# Reading a nanobody interface one swap at a time

The target is a DUF11 domain-containing protein from an unclassified Caulobacter, possibly a single domain of it: MGLVIGAPFGWLAKPPPKIIKPTTVRAAVGLPVEVSRGFPQGEEIIFTVRVRNKTPRVFASVEASCAFVDVTGAVLGSGSQSWSAVGLDQTVVGTIRAPALLGTTKAECQARGE

The starting binder is a 120-residue nanobody: QVQLQESGGGLVQAGGSLRLSCAASGSLPSNYAMGWYRQAPGKQRELVAAISNPSRIIYANSVKGRFTISRDNAANTVYLQMNSLKPEDTAVYYCNVVQRVGPNSFDIYWGQGTQVTVSS

Predicted starting complex, target first:
Amino acid sequence: MGLVIGAPFGWLAKPPPKIIKPTTVRAAVGLPVEVSRGFPQGEEIIFTVRVRNKTPRVFASVEASCAFVDVTGAVLGSGSQSWSAVGLDQTVVGTIRAPALLGTTKAECQARGE
Amino acid sequence: QVQLQESGGGLVQAGGSLRLSCAASGSLPSNYAMGWYRQAPGKQRELVAAISNPSRIIYANSVKGRFTISRDNAANTVYLQMNSLKPEDTAVYYCNVVQRVGPNSFDIYWGQGTQVTVSS
């Protein structure tokens, strides 16, 4: 139950402590994401991604975005997974797939909710 | 930062061709990839083609032999030539750039998407 600190909200003249203002534009919020090591499956390498919403917001959407990286650290491409209607304290799980011929050894991921 | 400007989408009959363009503003570092991704209604966004620096190119199996990705380094622009289009290629096509910005960090920038509709 931590207080969310970080992304600016648009600002009301007379805010309550957890502010929502009529003039506020919804801002994207960074969320922690966990990603598995890659598992070969056919012509793909599969990564499991897991995002938990530990904020007091309900997000209309959450997106995890991953860079595919080879053994030398070169960025080869990316993949993403998204979820809708992610509520308080909800965990969402999905997969991100890379073509096996890409040379990917891991995925490095970040997540955002809106 | 990097901004992407996509163009070239539209409506085309099956068997036809389209060429998508995506211009990136600003400098790209040496460790990056640009790519084309597509999302059909109700489906997750999927890779179509990607080109990395210095020059690794990959394609999804479903487009191999029909689509060609290329890059104009002078203009920081990637192209997707789409030939022999099929109704199942109908989707919003997104360009992206993924770039390394630190030992454990990267930035991803997405275009706004351009609709490709292939009618039978």

The site centers on target strands that include Ser65 to Val69, Leu76 to Gln81, Glu108 and Gln110. Around them lie loop residues such as Asp70, Gly73 to Val75, Leu101 and Leu102. The nanobody meets this surface with its framework and all three CDR loops. Residues are numbered sequentially along each chain, not by an antibody scheme.

Each design makes one swap in the nanobody and is compared with the reference, the best design so far. All structures and effects here come from computation, and none from experiment.

## 1. Asparagine 31 to aspartate

Against the starting reference, swapping asparagine 31 to aspartate is predicted to give a poorer binder. In CDR1, Asn31 hydrogen bonds to the backbone of target Gly73 and Val75 and rests against Ala74. Aspartate keeps no lasting contact. It is similar in shape but lacks the amide NH₂, so it probably cannot serve a backbone that needs a hydrogen bond donor.

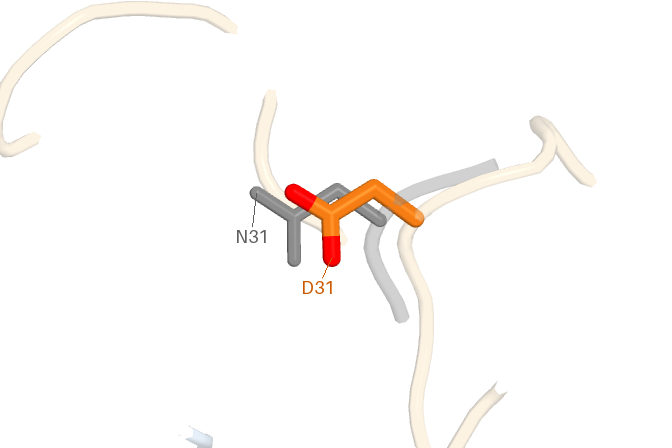
Asparagine 31 to aspartate, with the old binder laid onto the new pose, the old side chain gray and the new one orange; target residues, blue in these close-ups, are too distant to be drawn here. Throughout, dashed lines are the polar contacts of just the one model drawn; only those that persist from model to model count as bonds in the text.

## 2. Phenylalanine 106 to tyrosine

With phenylalanine 106 swapped to tyrosine, predicted binding is sharply reduced. The CDR3 ring of Phe106 lies across target Ser65 to Ala67 and Glu108 to Gln110. The tyrosine design cannot be placed reliably on the target. The only addition is a hydroxyl, which may lack room or a polar partner there.

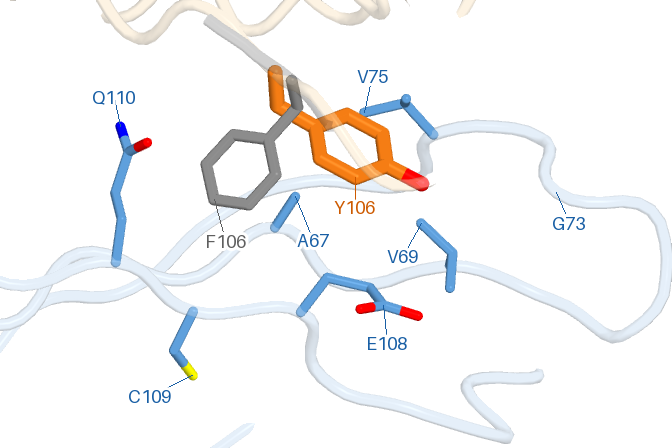
Phenylalanine 106 to tyrosine, with target residues including Ala67, Val69, Val75 and Glu108.

## 3. Tyrosine 32 to serine

The tyrosine 32 to serine design is modelled as a much weaker binder than the reference. Tyr32 in CDR1 only grazes target Val75, yet with serine no dependable complex emerges. So slight a contact does not explain the loss. The ring may instead support the loop that presents the binder's Asn31 and Ala33.

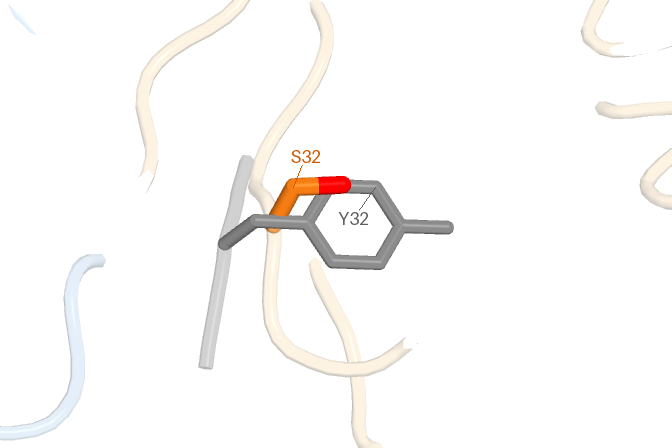
Tyrosine 32 to serine, with no target residue near enough to be drawn.

## 4. Isoleucine 108 to phenylalanine

In the isoleucine 108 to phenylalanine design, predicted recognition of the target improves over the reference. The binder's Ile108, in CDR3, reaches only target Ser65. Phenylalanine keeps that contact and extends over Cys66, Ala67, Ser78 and Gln110. The short side chains in this patch plausibly leave a shallow surface that a flat ring covers well.

Other binder residues adjust: Phe106 gives up target Cys66 and Cys109 and gains Val75, while Ile58 moves from target Leu102 to Leu101. This design becomes the reference, and Phe108 is carried forward.

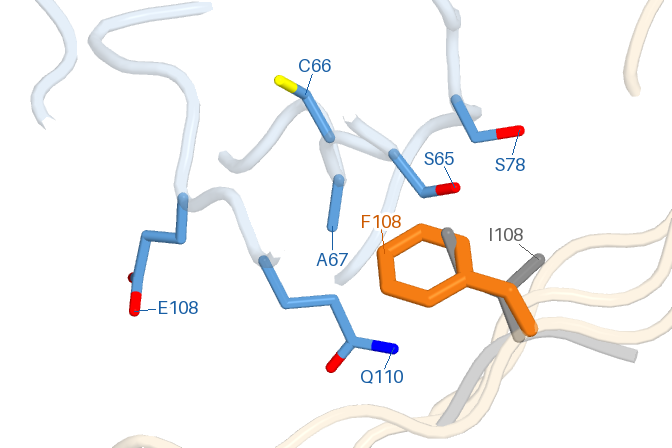
Isoleucine 108 to phenylalanine, with target Ser65, Cys66, Ala67, Ser78, Glu108 and Gln110.

## 5. Asparagine 31 to tyrosine

There is reason to expect that swapping asparagine 31 to tyrosine makes binding weaker. The hydrogen bonds to the backbone of target Gly73 and Val75 disappear, and the ring finds no stable contact in return. The binder's Ile58 also slips back from target Leu101 to Leu102. Together with the aspartate result, this suggests that position 31 needs both the short reach and the donor group of asparagine.

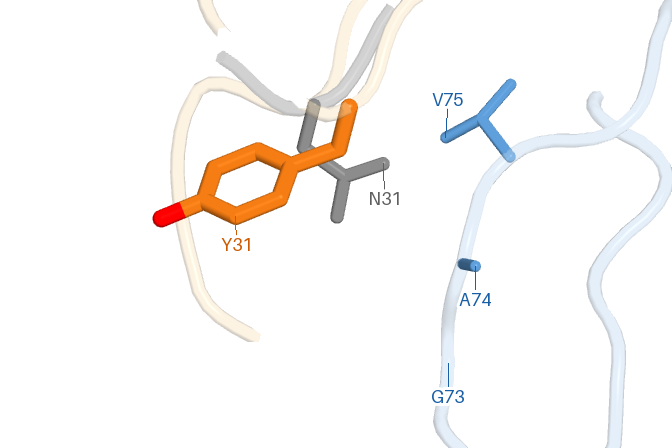
Asparagine 31 to tyrosine, with target Gly73, Ala74 and Val75.

## 6. Proline 54 to glycine

With glycine in place of proline 54, computed binding stays about level. Neither residue makes a persistent contact from this CDR2 position, and the extra flexibility of glycine seems to matter little. A hydrogen bond between the binder's Asn61 and target Glu43 is lost without evident cost. The reference keeps its proline.

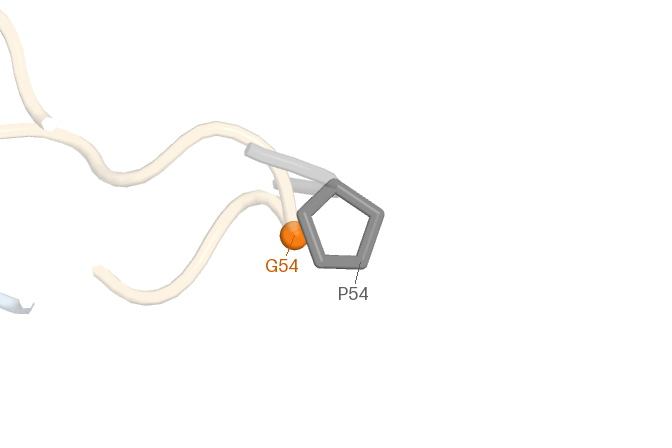
Proline 54 to glycine, with no target residue near enough to be drawn.

## 7. Valine 98 to isoleucine

Against the reference, valine 98 to isoleucine is predicted to leave a poorer binder. Val98 in CDR3 sits against target Val75, Gly77 and Ser78. Isoleucine reaches Ala67 but loses Gly77. Elsewhere, the binder's Ile58 trades target Leu101 for Leu102, and its Asn61 lets go of target Glu43. Glycine has no side chain, so a partner can lie very close to the strand here, and one extra carbon may be enough to spoil that fit.

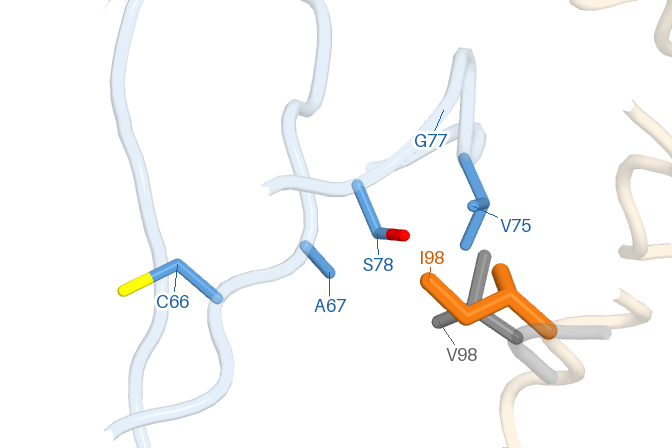
Valine 98 to isoleucine, with target Cys66, Ala67, Val75, Gly77 and Ser78.

## 8. Asparagine 104 to glycine

With asparagine 104 swapped to glycine, binding is expected to be roughly maintained. Both residues merely brush target Glu108 from CDR3, so the asparagine side chain appears to contribute little. The swap is not carried forward.

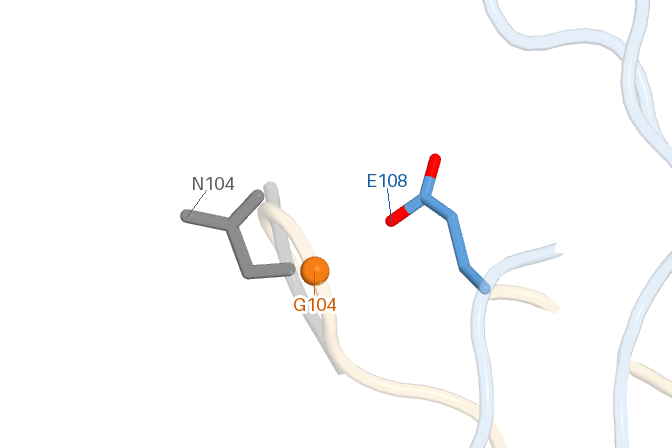
Asparagine 104 to glycine, with target Glu108.

## 9. Serine 52 to glycine

The serine 52 to glycine design is a weaker binder than the reference in the prediction. Ser52 in CDR2 lightly touches target Val75 and Leu76, whereas glycine keeps only a faint contact with Val75. Removing the small polar side chain may leave a gap or loosen the loop, though contacts this light cannot settle the cause.

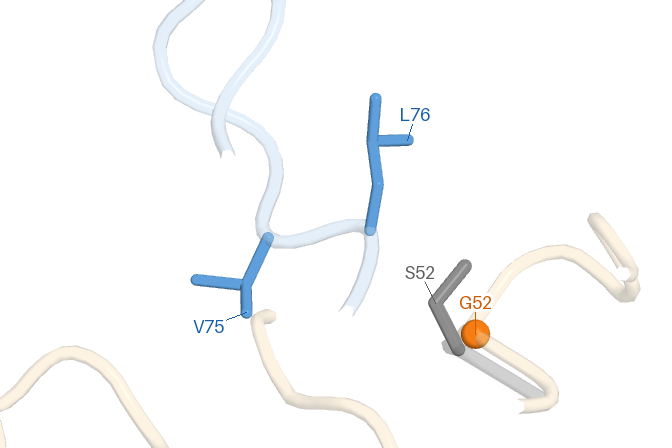
Serine 52 to glycine, with target Val75 and Leu76.

## 10. Valine 98 to tyrosine

In the valine 98 to tyrosine design, modelled recognition of the target is far poorer than in the reference. The close fit against target Val75, Gly77 and Ser78 gives way to a complex too uncertain to interpret. If isoleucine already crowds this spot, an aromatic ring probably keeps the two surfaces from meeting.

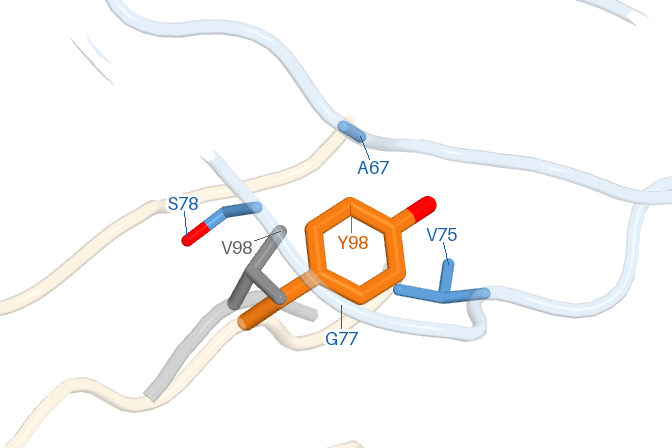
Valine 98 to tyrosine, laid onto the earlier design's pose, with target Ala67, Val75, Gly77 and Ser78.

## 11. Serine 52 to phenylalanine

Swapping serine 52 to phenylalanine is expected to make binding much weaker. The ring makes firmer contact than serine did, leaning on target Leu76 and Leu102, and the binder's Ile58 also gains Leu102. However, the binder's Arg56 loses both its contact with Leu76 and the salt bridge it makes to target Asp70 in the reference. Framework Gln44 loses a hydrogen bond to the target's Ser82 backbone as well. The ring seems to win its contacts by displacing a more useful neighbor.

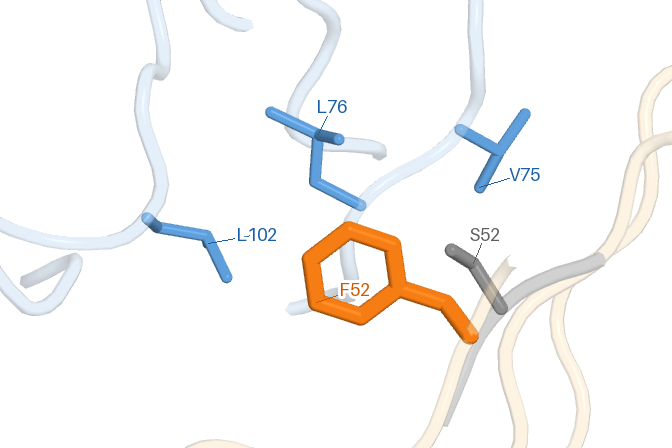
Serine 52 to phenylalanine, with target Val75, Leu76 and Leu102.

## 12. Valine 98 to tryptophan

With tryptophan in place of valine 98, predicted binding falls steeply. No credible arrangement of the complex replaces the one in which valine meets target Val75, Gly77 and Ser78. All three larger residues tried here fare worse, the aromatic ones most of all, which points to a tight limit on size.

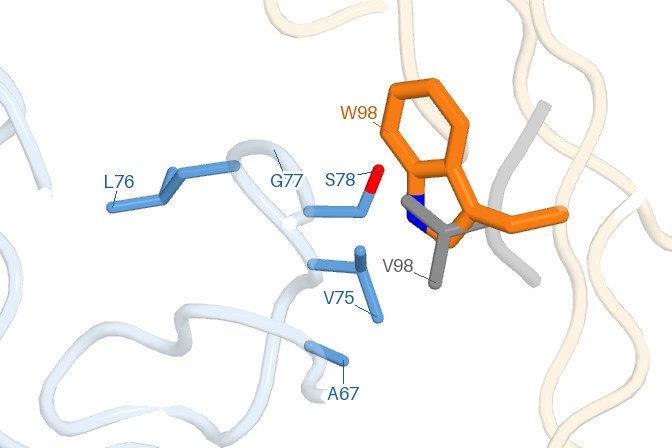
Valine 98 to tryptophan, with target Ala67, Val75, Leu76, Gly77 and Ser78.

## 13. Arginine 56 to aspartate

Against the reference, arginine 56 to aspartate is predicted to give a far poorer binder. Arg56 in CDR2 pairs its positive charge with target Asp70 and also lies against Leu76. Aspartate loses the salt bridge and hardly reaches Leu76, and its negative charge is likely to be repelled by Asp70. The effect spreads: the binder's Asn31 loses its bond to target Gly73, and its Gln44 leaves target Gln81 and Ser82.

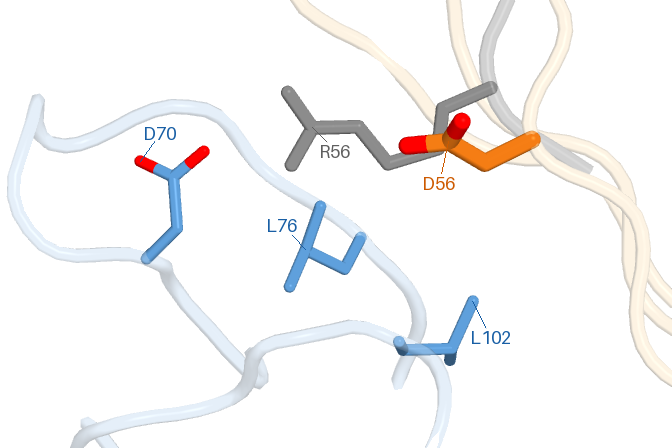
Arginine 56 to aspartate, with target Asp70, Leu76 and Leu102.

## 14. Serine 52 to glutamine

With serine 52 swapped to glutamine, modelled binding is reduced. Glutamine rests against target Leu76 and hydrogen bonds to its backbone, but the whole binder shifts. The binder's Leu47 and Arg56 gain contacts with target Leu102, and its Gln44 exchanges target Gln81 and Ser82 for Arg97. Meanwhile, its Asn31 loses the bond to target Gly73. The amide can find a partner, but the side chain may be too long to do so without moving the rest of the interface.

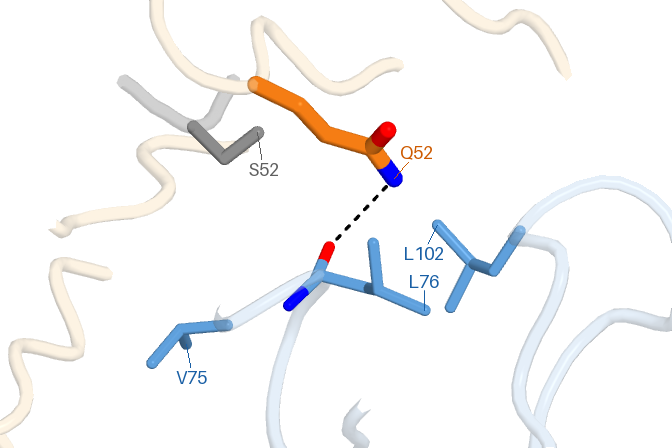
Serine 52 to glutamine, with target Val75, Leu76 and Leu102.

## 15. Serine 52 to tryptophan

The serine 52 to tryptophan design is computed to be a far weaker binder than the reference. Its position on the target is unresolved, so no new contacts can be trusted. As with phenylalanine, the space that serine occupies beside target Val75 and Leu76 is probably too small for a ring.

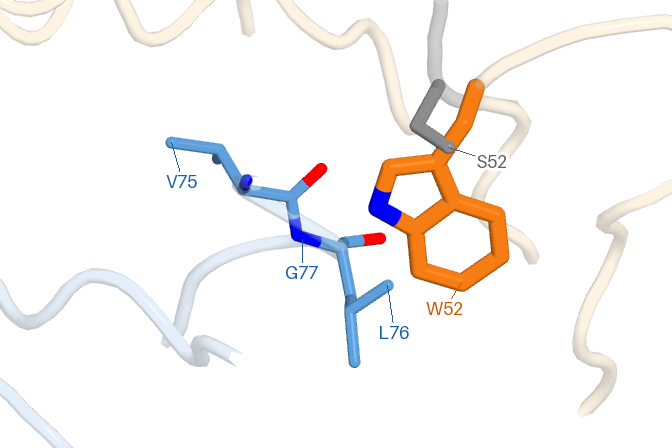
Serine 52 to tryptophan, laid onto the earlier design's pose, with target Val75, Leu76 and Gly77.

## 16. Serine 52 to leucine

In the serine 52 to leucine design, predicted recognition is much poorer than in the reference. Leucine might seem a natural partner for target Val75 and Leu76, but the design settles into no convincing pose. Hydrophobic residues still have polar backbones, and leucine may cover those groups without offering them a hydrogen bond.

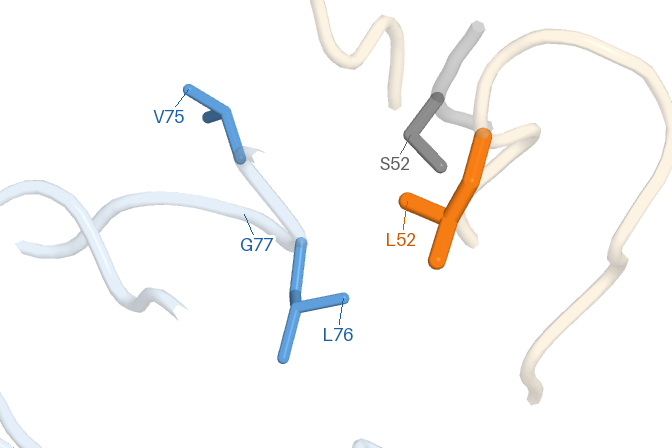
Serine 52 to leucine, with target Val75, Leu76 and Gly77.

## 17. Serine 52 to asparagine

There is reason to expect that swapping serine 52 to asparagine makes binding stronger. The glancing contacts of serine give way to a hydrogen bond with the backbone of target Val75. Asparagine is close to leucine in size but polar, and it is one carbon shorter than glutamine, so it apparently brings an amide to the right distance. The binder's Gln44 loses its contacts with target Gln81 and Ser82, which suggests that these are dispensable. This design becomes the reference.

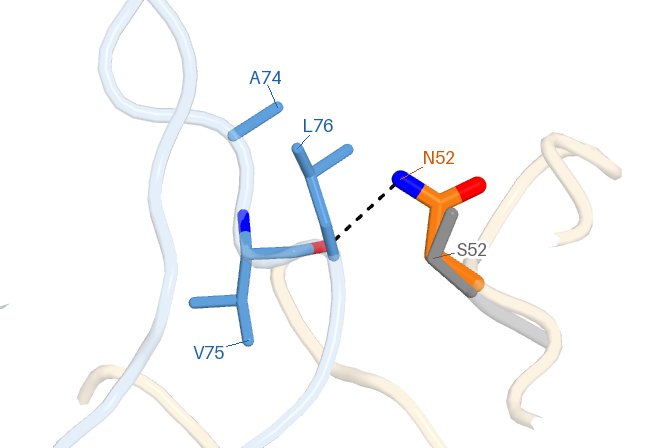
Serine 52 to asparagine, with target Ala74, Val75 and Leu76.

## The resulting nanobody

The best design combines isoleucine 108 to phenylalanine with serine 52 to asparagine. It is predicted to bind far better than the starting nanobody, and its interface is modelled with confidence.

Its sequence is: QVQLQESGGGLVQAGGSLRLSCAASGSLPSNYAMGWYRQAPGKQRELVAAINNPSRIIYANSVKGRFTISRDNAANTVYLQMNSLKPEDTAVYYCNVVQRVGPNSFDFYWGQGTQVTVSS

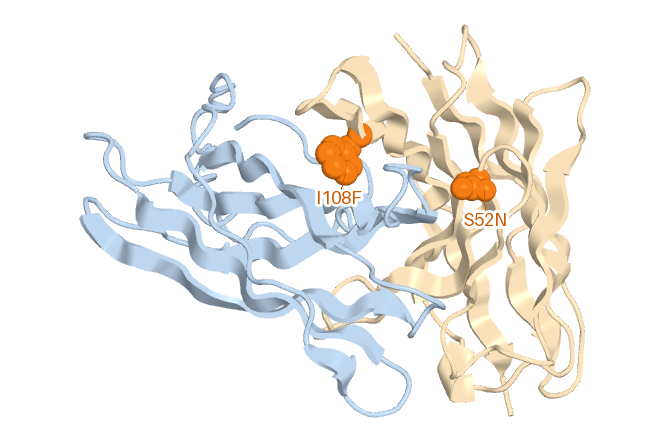
The whole final complex, with the target pale blue, the binder pale orange and the changed side chains, Asn52 and Phe108, as orange spheres.

## What this target wants

The predictions favor short amides facing the target's exposed loop backbone: the binder's Asn31 bonds to Gly73 and Val75, and its Asn52 to Val75. They favor phenylalanine at binder positions 106 and 108, the first covering target Ala67, Val69, Val75 and Glu108, and the second Ser65, Cys66, Ala67 and Ser78. Between the surfaces, binder position 98 does best as a compact valine against target Gly77 and its neighbors. At position 56, arginine offers a positive charge to target Asp70 and a long side chain to Leu76. Tyr32 is also worth keeping despite its minimal contact.

Other contacts persist from start to finish, although no swap tests them. The binder's Tyr37 and Asn96 hydrogen bond to target Ser78, its Arg100 pairs with target Glu108, and its Ala33, Leu47 and Ile58 meet hydrophobic target residues. Glycine at binder position 54 or 104 makes little predicted difference.

The predictions argue against aspartate at binder positions 31 and 56, tyrosine at 31 and 106, and larger side chains at 98. At 52, they disfavor glycine, the longer glutamine and bulky hydrophobic residues. Added bulk is favored where it covers open surface, as at 108, and a new contact appears to help only when the main contacts around it survive.